Nanobody designs against a Chlamydiota ArnR1-like winged helix-turn-helix protein

The starting design was a 125-residue nanobody that lay across helices of an ArnR1-like winged helix-turn-helix domain-containing protein from Chlamydiota. All structures and outcomes here came from computational prediction, and none was measured at the bench.

Target sequence: MTQKAMTKDEIFVLKLYELAMQSGTPYGQIDCLEIAKAIGQNTKGAQVIARDLAQANFIKKAEVNKVYLTDHGLKLVSQIVEQQQKS

Starting nanobody: QVQLVESGGGVVQPGRSLRLSCAASGSLSGILDMGWYRQAPGKQRELVASIFTGSGSTNYADSVKGRFTISRDNSKNTMYLQMNSLKPEDTAVYYCYAHRVIPLGGGGVSEFDYWGQGTQVTVSS

This is the structural model for those sequences.
Amino acid sequence: MTQKAMTKDEIFVLKLYELAMQSGTPYGQIDCLEIAKAIGQNTKGAQVIARDLAQANFIKKAEVNKVYLTDHGLKLVSQIVEQQQKS
Amino acid sequence: QVQLVESGGGVVQPGRSLRLSCAASGSLSGILDMGWYRQAPGKQRELVASIFTGSGSTNYADSVKGRFTISRDNSKNTMYLQMNSLKPEDTAVYYCYAHRVIPLGGGGVSEFDYWGQGTQVTVSS
């Protein structure tokens, strides 16, 4: 209960990082539906989150529902993790 | 600069346990992910287990789930891999790994991958 609440966007981008690192690069292309399942969002919810993150240049869309972090997105991941460690 | 030093490898019989340690030193801020990879002769290096430093979330390769446990002792900057019920297929060189990200001005980052020298684990009768 006592925690710093994360937005749905922040949860999405952290999970994208975690999944991308399983293939050895933080810029790995990950199926948006896989991210949705991992964070408990339905398909439409995940698509809205991905759209907003892409508009902010934190991710880019690739063919057939895949997304990947930009450098700006990886910077956001680093900042979120740093904030979590302060709590 | 991050330095990673593994220890705890050895030769054991099937069914026995080993505990690997990875001591981290240097500039440890910005490490987002740490873990263990292994490479068996003639195979590609593969992820064994990882831990995300933000949430503490862990991931395991299917071949080790239920047998291996990754953990960290933040007070000693040390990561561990407890390997139980070892099988001949677990024979490999095990590498400690960390991914570090440093934000730059202007929206960019510098990211760095650090690897230990590896420690041999051999499981044979």
């Amino acid at each position: 209960m006592t925690q710093k609440a994360m937005t749905k966007d922040e949860i999405f981008v952290l999970k994208l990082y975690e999944l991308a690192m399983q293939s050895g690069t933080p810029y790995g292309q990950i199926d948006c539906l896989e991210i949705a399942k991992a964070i408990g969002q339905n398909t439409k919810g995940a698509q809205v989150i991905a759209r907003d993150l892409a508009q902010a240049n934190f991710i880019k869309k690739a063919e057939v529902n895949k997304v990947y972090l930009t450098d700006h997105g990886l910077k956001l991941v680093s900042q979120i993790v740093e904030q979590q460690q302060k709590s | 600069q991050v330095q990673l030093v593994e220890s705890g490898g050895g030769v054991v019989q099937p069914g026995r346990s080993l505990r690997l340690s990875c001591a981290a030193s240097g500039s440890l801020s910005g490490i987002l992910d740490m873990g263990w990879y292994r490479q068996a002769p003639g195979k590609q290096r593969e992820l064994v287990a990882s831990i995300f430093t933000g949430s503490g979330s862990t991931n395991y390769a299917d071949s080790v789930k239920g047998r291996f446990t990754i953990s960290r002792d933040n007070s000693k900057n040390t990561m561990y891999l407890q390997m139980n019920s070892l099988k001949p297929e677990d024979t490999a060189v095990y590498y400690c790994y960390a991914h570090r990200v440093i934000p730059l001005g202007g929206g960019g980052v510098s990211e760095f991958d650090y690897w230990g020298q590896g420690t041999q684990v051999t499981v044979s009768s």

Numbering runs sequentially along each chain, without an antibody scheme. The nanobody's CDR1 and CDR2 covered target Leu14, Tyr17, Glu18, Ser78 and Val81, while its Leu47 and Asn59 met target Gln22. CDR3 stretched from target Tyr17, Met21 and Pro26 to the helix bearing Asp71, Leu74 and Lys75. Each round made substitutions in the nanobody and compared the result with the parent, the best design up to that point.

Round 1 tested p.Pro103Phe + p.Gly106Thr + p.Gly108Lys in CDR3, where Pro103 rested against target Lys75 and both glycines grazed it. The variant scored far below the parent and could not be placed reliably on the target. Replacing a proline and two glycines may have reshaped the loop, though no one substitution could be blamed.

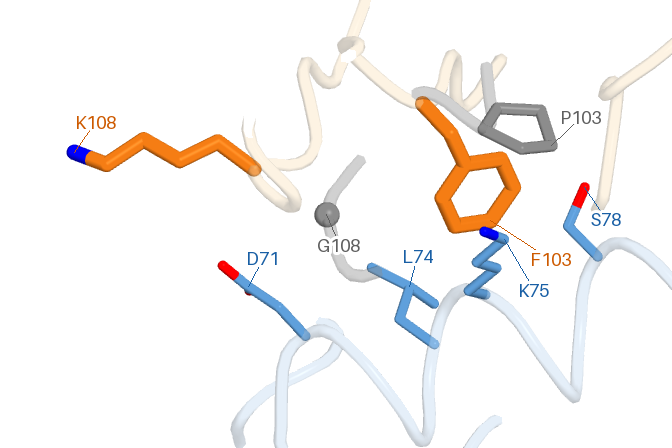
The substitutions p.Pro103Phe and p.Gly108Lys with target Asp71, Leu74, Lys75 and Ser78, showing old side chains in gray, new ones in orange and target residues in blue. In every panel, a dashed line is a polar contact in that particular model; a bond that most other predictions lack is treated as absent in the text.

Round 2 made p.Gly107Ser at a CDR3 glycine that brushed target Asp71, His72 and Lys75. It scored above the parent and replaced it. Ser107 lay against target His72 and formed a backbone-to-backbone hydrogen bond with it, perhaps because the less flexible serine helped settle the loop.

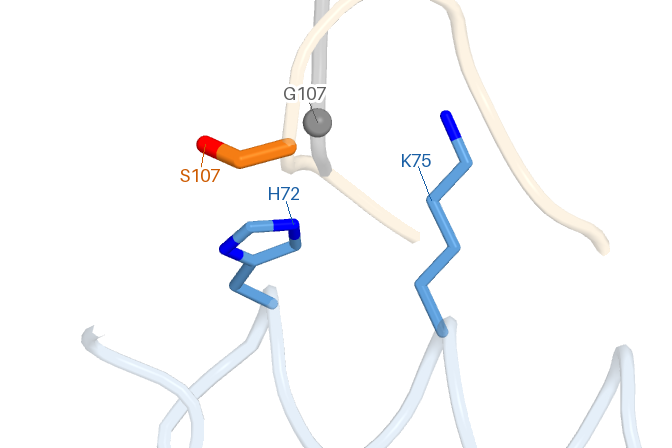
The p.Gly107Ser site with target His72 and Lys75.

In round 3, p.Ser57Thr altered a CDR2 residue at the fringe of target Lys15 and Glu18. The design scored below the parent. Threonine remained just as peripheral, and nanobody Glu111 gained a hydrogen bond to target Tyr27, so the contacts did not explain the drop.

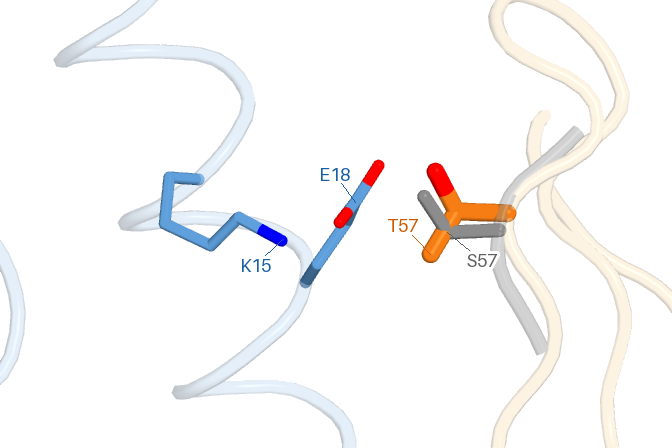
The p.Ser57Thr site with target Lys15 and Glu18.

Round 4 combined p.Phe52Leu + p.Gly54Gln + p.Leu104Pro. In CDR2, Phe52 covered target Tyr17, Glu18 and Met21, and Gly54 skimmed Val81 and Gln84; in CDR3, the Leu104 backbone hydrogen-bonded to target Lys75. This scored far below the parent, with no dependable pose. The lost aromatic ring, the bulk at 54 or proline's backbone constraint could each have contributed.

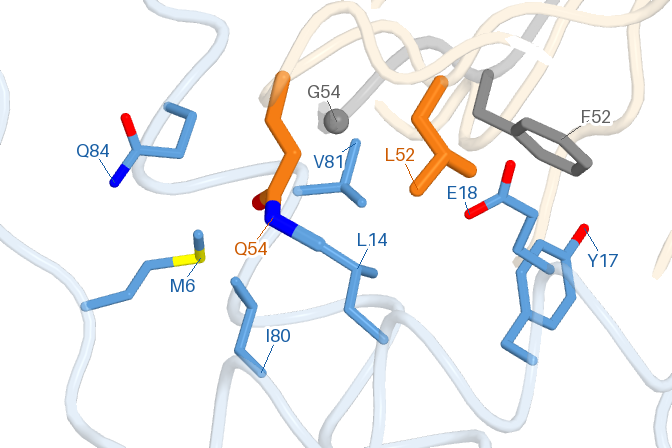
The substitutions p.Phe52Leu and p.Gly54Gln with target Met6, Leu14, Tyr17, Glu18, Ile80, Val81 and Gln84.

Round 5 brought p.Thr53Val + p.Gly54Ser + p.Val109Tyr. The two CDR2 residues had made only glancing contact around target Val81, whereas CDR3 Val109 nestled against target Asp71, Leu74 and Lys75. The combination scored far below the parent, and its placement was uncertain. Tyrosine may have been too large for the valine's place, but it was not tested alone.

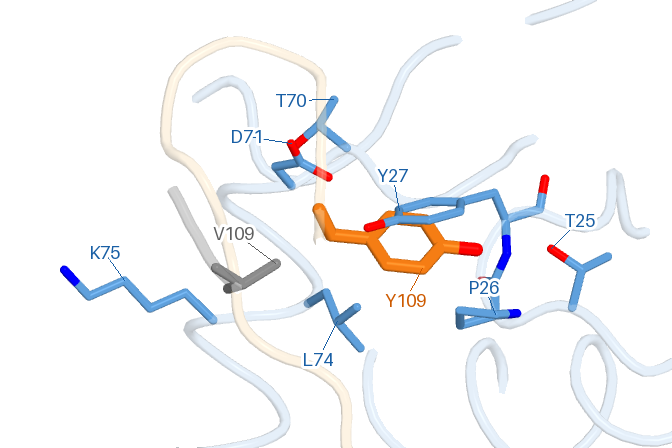
The p.Val109Tyr variant laid onto the parent's pose, with target Thr25, Pro26, Tyr27, Thr70, Asp71, Leu74 and Lys75.

Round 6 tried p.Ile31Glu in CDR1, where isoleucine scarcely reached target Val81. It scored far below the parent and yielded no trustworthy complex. So faint a contact hardly accounted for this; the isoleucine may have supported the loop itself in a way a charged side chain could not.

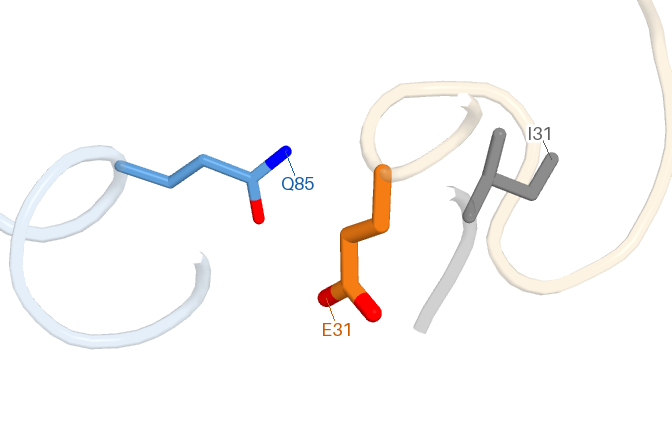
The p.Ile31Glu site with target Gln85.

In round 7, p.Ser55Ala + p.Asn59His + p.His99Met replaced residues hydrogen-bonded to target Glu18, Gln22 and Tyr17, respectively. His99, in CDR3, also pressed against target Tyr17, Met21 and Pro26. The variant scored far below the parent, without a convincing pose. Disturbing these polar anchors together was a plausible cause.

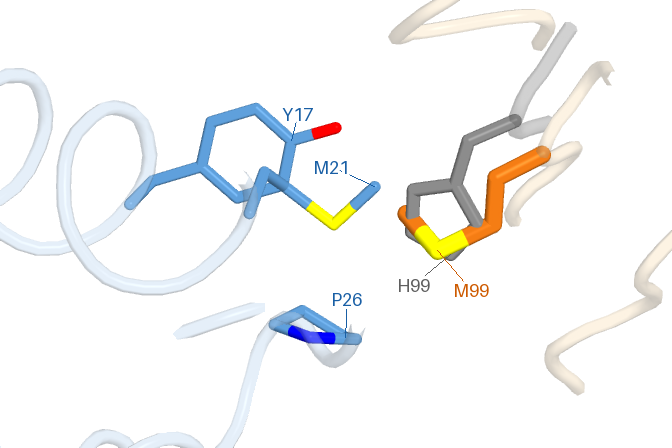
The p.His99Met site with target Tyr17, Met21 and Pro26.

Round 8 made p.Leu104Val at the CDR3 residue whose backbone bonded to target Lys75. The design scored far above the parent and was carried forward. Val104 lost that bond and only grazed Lys75, but in CDR2, Thr53 now lay against target Gln85 and Ser57 hydrogen-bonded to target Glu18. The benefit was probably indirect, perhaps a small shift in how the nanobody sat.

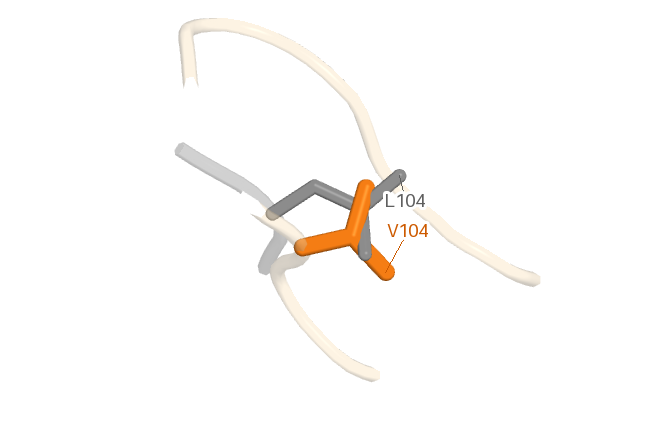
The p.Leu104Val site, with no target residue near enough to be drawn.

Round 9 introduced p.Asp33Ala + p.Ser55Thr + p.Val104Gln. Asp33 in CDR1 had leaned on target Tyr17, Ser55 had hydrogen-bonded to Glu18, and Val104 had skimmed Lys75. Scoring above the parent, this became the new one. Ala33 and Thr55 kept their predecessors' contacts, and Gln104 restored the backbone bond to Lys75. Nanobody Phe52 picked up target Met21 again, while Ser57 lost its bond to Glu18. Removing a charge beside an aromatic ring may have helped, but the credit could not be divided.

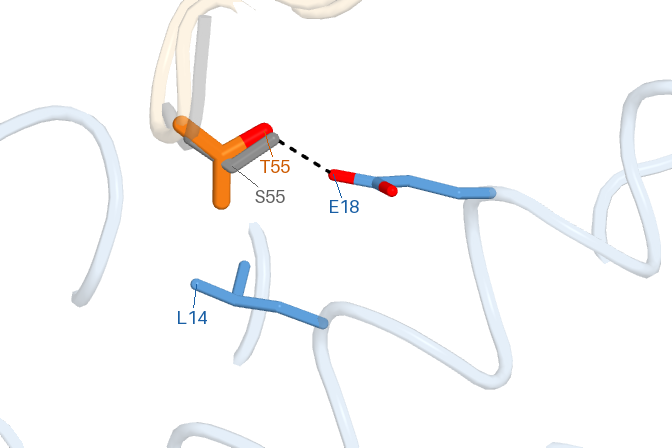
The p.Ser55Thr site with target Leu14 and Glu18.

Round 10 was the reversion p.Ser107Gly, at a serine resting on target His72. It scored about level with the parent, which was retained. Glycine made only light contact, and neighboring Gly106 lost a backbone hydrogen bond to target Lys75. The serine's earlier advantage apparently mattered less in this background.

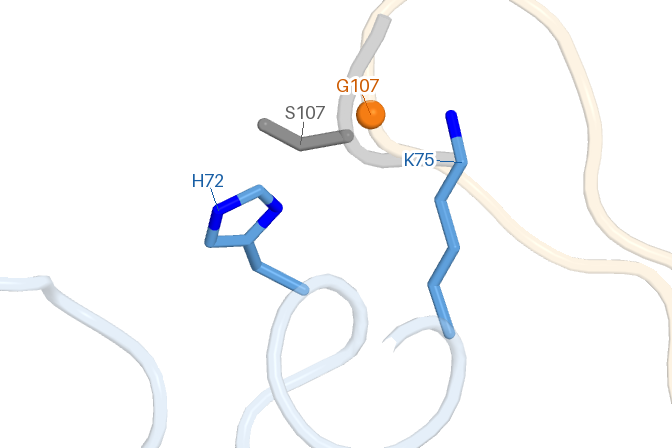
The p.Ser107Gly site with target His72 and Lys75.

Round 11 tested p.Phe52Pro + p.Thr53Arg + p.Val109Ala. Phe52 had covered target Tyr17, Glu18 and Met21, Thr53 had met Val81 and Gln85, and Val109 had sat on Asp71, Leu74 and Lys75. The result scored far below the parent. Pro52 held no consistent contact, Ala109 kept only Lys75, and Ala33 left Tyr17. Arg53 stayed on Val81 and made a backbone bond to Gln85, while Thr55 traded Glu18 for target Gln84. The new bonds apparently could not offset the lost packing.

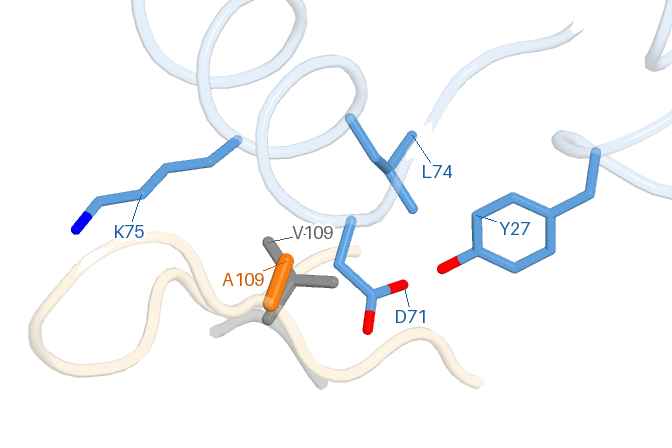
The p.Val109Ala site with target Tyr27, Asp71, Leu74 and Lys75.

In round 12, p.Gly108Glu replaced a CDR3 glycine at the edge of target Lys75. It scored roughly even with the parent and was not kept. Glutamate stayed marginal and formed no salt bridge with the lysine, suggesting that it faced solvent.

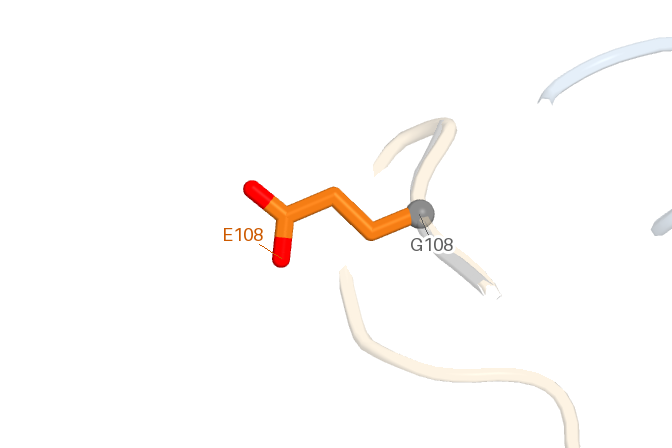
The p.Gly108Glu site, with no target residue within drawing range.

Round 13 joined p.Gly54Ala + p.Asn59Asp + p.Ser107Lys. Gly54 had brushed target Val81 and Gln84, Asn59 had hydrogen-bonded to Gln22, and Ser107 had rested on His72. The variant scored on a par with the parent, which stayed. Ala54 reached target Leu14 and Val81, Asp59 preserved the Gln22 bond, and Lys107 lay on His72 with a backbone-to-backbone bond. All three seemed tolerated, although opposing effects could have canceled.

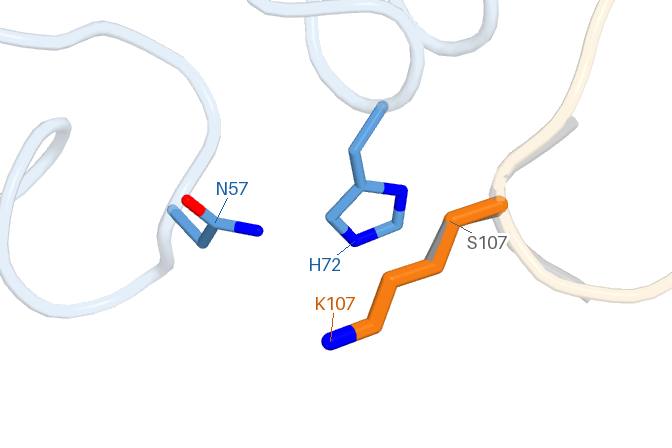
The p.Ser107Lys site with target Asn57 and His72.

Round 14 applied p.Gly54Trp + p.Ser57Gln + p.Gly108Trp to residues that lightly touched target Val81 and Gln84, Lys15 and Glu18, and Lys75, respectively. It scored far below the parent. Trp54 spread over target Leu14, Tyr17, Glu18 and Val81, while Gln57 and Trp108 stayed peripheral. Ala33 lost Tyr17 and Thr53 lost Val81 and Gln85, so the ring at 54 may have wedged its neighbors away.

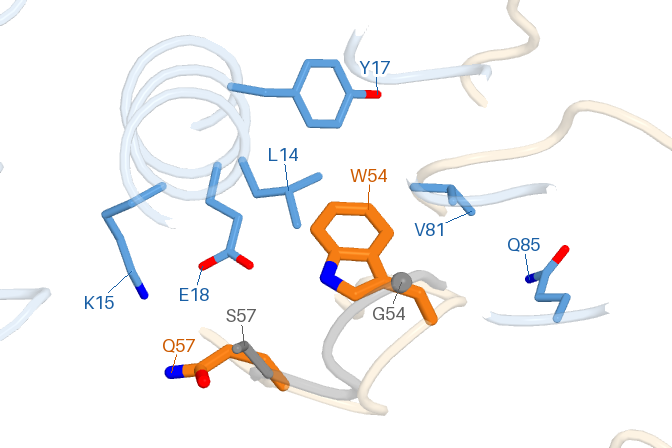
The substitutions p.Gly54Trp and p.Ser57Gln with target Leu14, Lys15, Tyr17, Glu18, Val81 and Gln85.

Round 15 made p.Leu32Asn + p.Ser57Val + p.Glu111Val. Leu32 in CDR1 had bridged target Tyr17, Ser78 and Val81, Ser57 had bordered Lys15 and Glu18, and Glu111 in CDR3 had lain on Pro26. This design scored far below the parent. Asn32 lost Ser78, Val57 met Glu18, and Val111 gave up Pro26, only skimming target Tyr27 and Leu74. Ala33 left Tyr17, and Thr53 exchanged its packing for a hydrogen bond to Gln85. A polar amide probably suited the largely hydrophobic patch poorly, though it was never isolated.

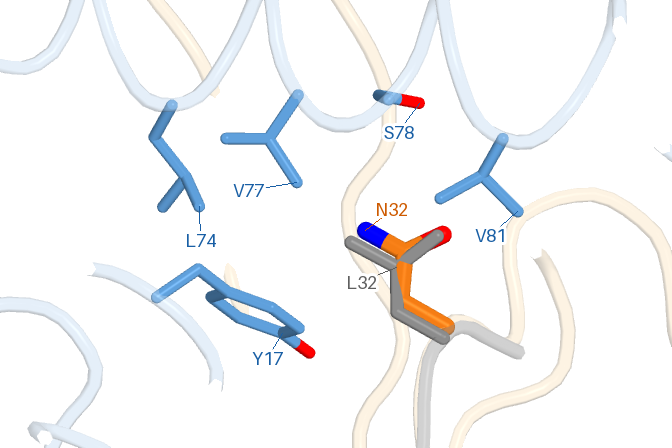
The p.Leu32Asn site with target Tyr17, Leu74, Val77, Ser78 and Val81.

Round 16 tried p.Phe52Gln alone, replacing the ring that covered target Tyr17, Glu18 and Met21. It scored below the parent. Gln52 kept only Glu18, Thr53 came off Val81 and Gln85, and the hydrogen bond to Glu18 passed from Thr55 to Ser57. The broad nonpolar ring likely both covered the helix and positioned CDR2, consistent with the leucine and proline variants.

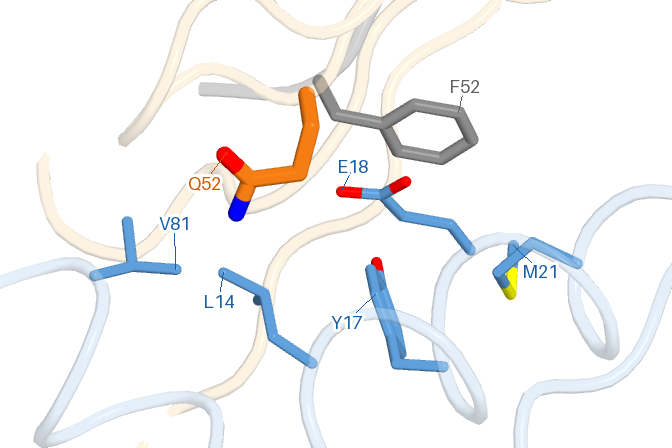
The p.Phe52Gln site with target Leu14, Tyr17, Glu18, Met21 and Val81.

In round 17, p.Gly108Asp replaced the glycine bordering target Lys75. It scored about the same as the parent and was set aside. Asp108 came near the like-charged target Asp71, and nanobody Glu111 gained contact with target Leu74. Any repulsion was apparently mild or compensated.

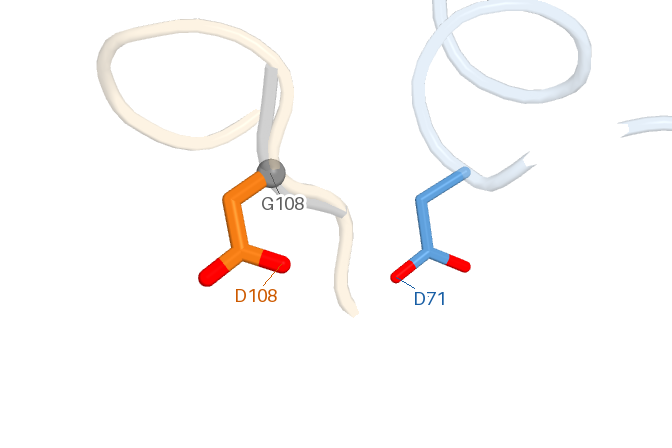
The p.Gly108Asp site with target Asp71.

Round 18 combined p.Ala33Phe + p.Thr55Asp + p.His99Leu. Ala33 had touched target Tyr17, Thr55 had hydrogen-bonded to Glu18, and His99 had bonded to Tyr17 while contacting Met21 and Pro26. The variant scored far below the parent, and no reliable pose emerged. Crowding at Tyr17, an acid facing Glu18 and the loss of histidine's bond were all plausible causes.

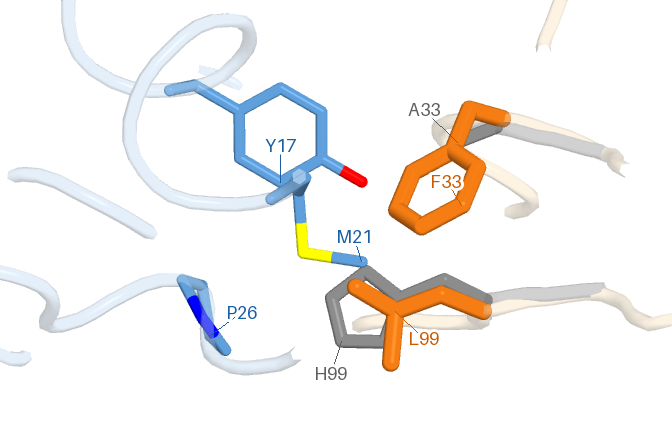
The substitutions p.His99Leu and p.Ala33Phe laid onto the parent's pose, with target Tyr17, Met21 and Pro26.

The best design was the one from round 9, carrying p.Asp33Ala + p.Ser55Thr + p.Leu104Gln + p.Gly107Ser relative to the start. It scored far above the starting nanobody, and its interface was predicted with confidence.

Final nanobody: QVQLVESGGGVVQPGRSLRLSCAASGSLSGILAMGWYRQAPGKQRELVASIFTGTGSTNYADSVKGRFTISRDNSKNTMYLQMNSLKPEDTAVYYCYAHRVIPQGGSGVSEFDYWGQGTQVTVSS

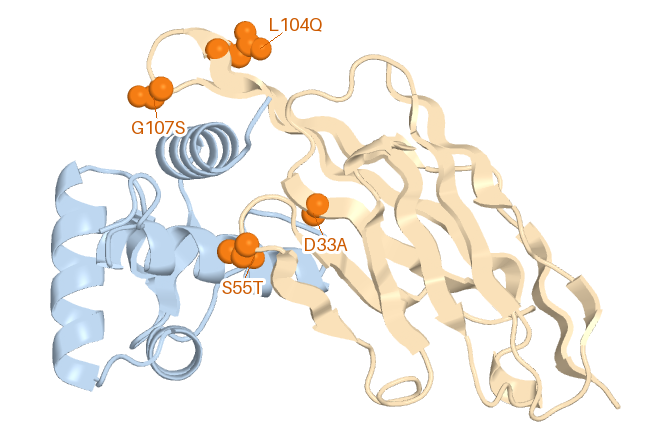
The whole final complex, with the target in pale blue, the nanobody in pale orange and side chains that differ from the start as orange spheres.

The predictions favored nonpolar cover over target Tyr17, Met21, Leu74 and Val81, supplied by an aromatic ring at nanobody position 52, leucine at 32, and valines at 101 and 109, with Tyr97 beside Met21. They also favored hydrogen-bonding partners for target Tyr17, Glu18 and Gln22: histidine at 99, a small hydroxyl side chain at 55, and asparagine or aspartate at 59. Of all these, only position 52 was tested alone. The CDR3 tip held target Lys75 largely through its backbone and accepted some variety at 107 and 108, while valine at 104 was preferred to leucine and glutamine served in the best design.

The predictions argued against glutamate at 31, glutamine at 52 and threonine at 57. On weaker evidence from combined substitutions, they also disfavored bulky residues at 33, 54 and 109, shrinking Val109, and replacing Leu32 or His99. Added contacts were of little predicted value when this central packing was lost.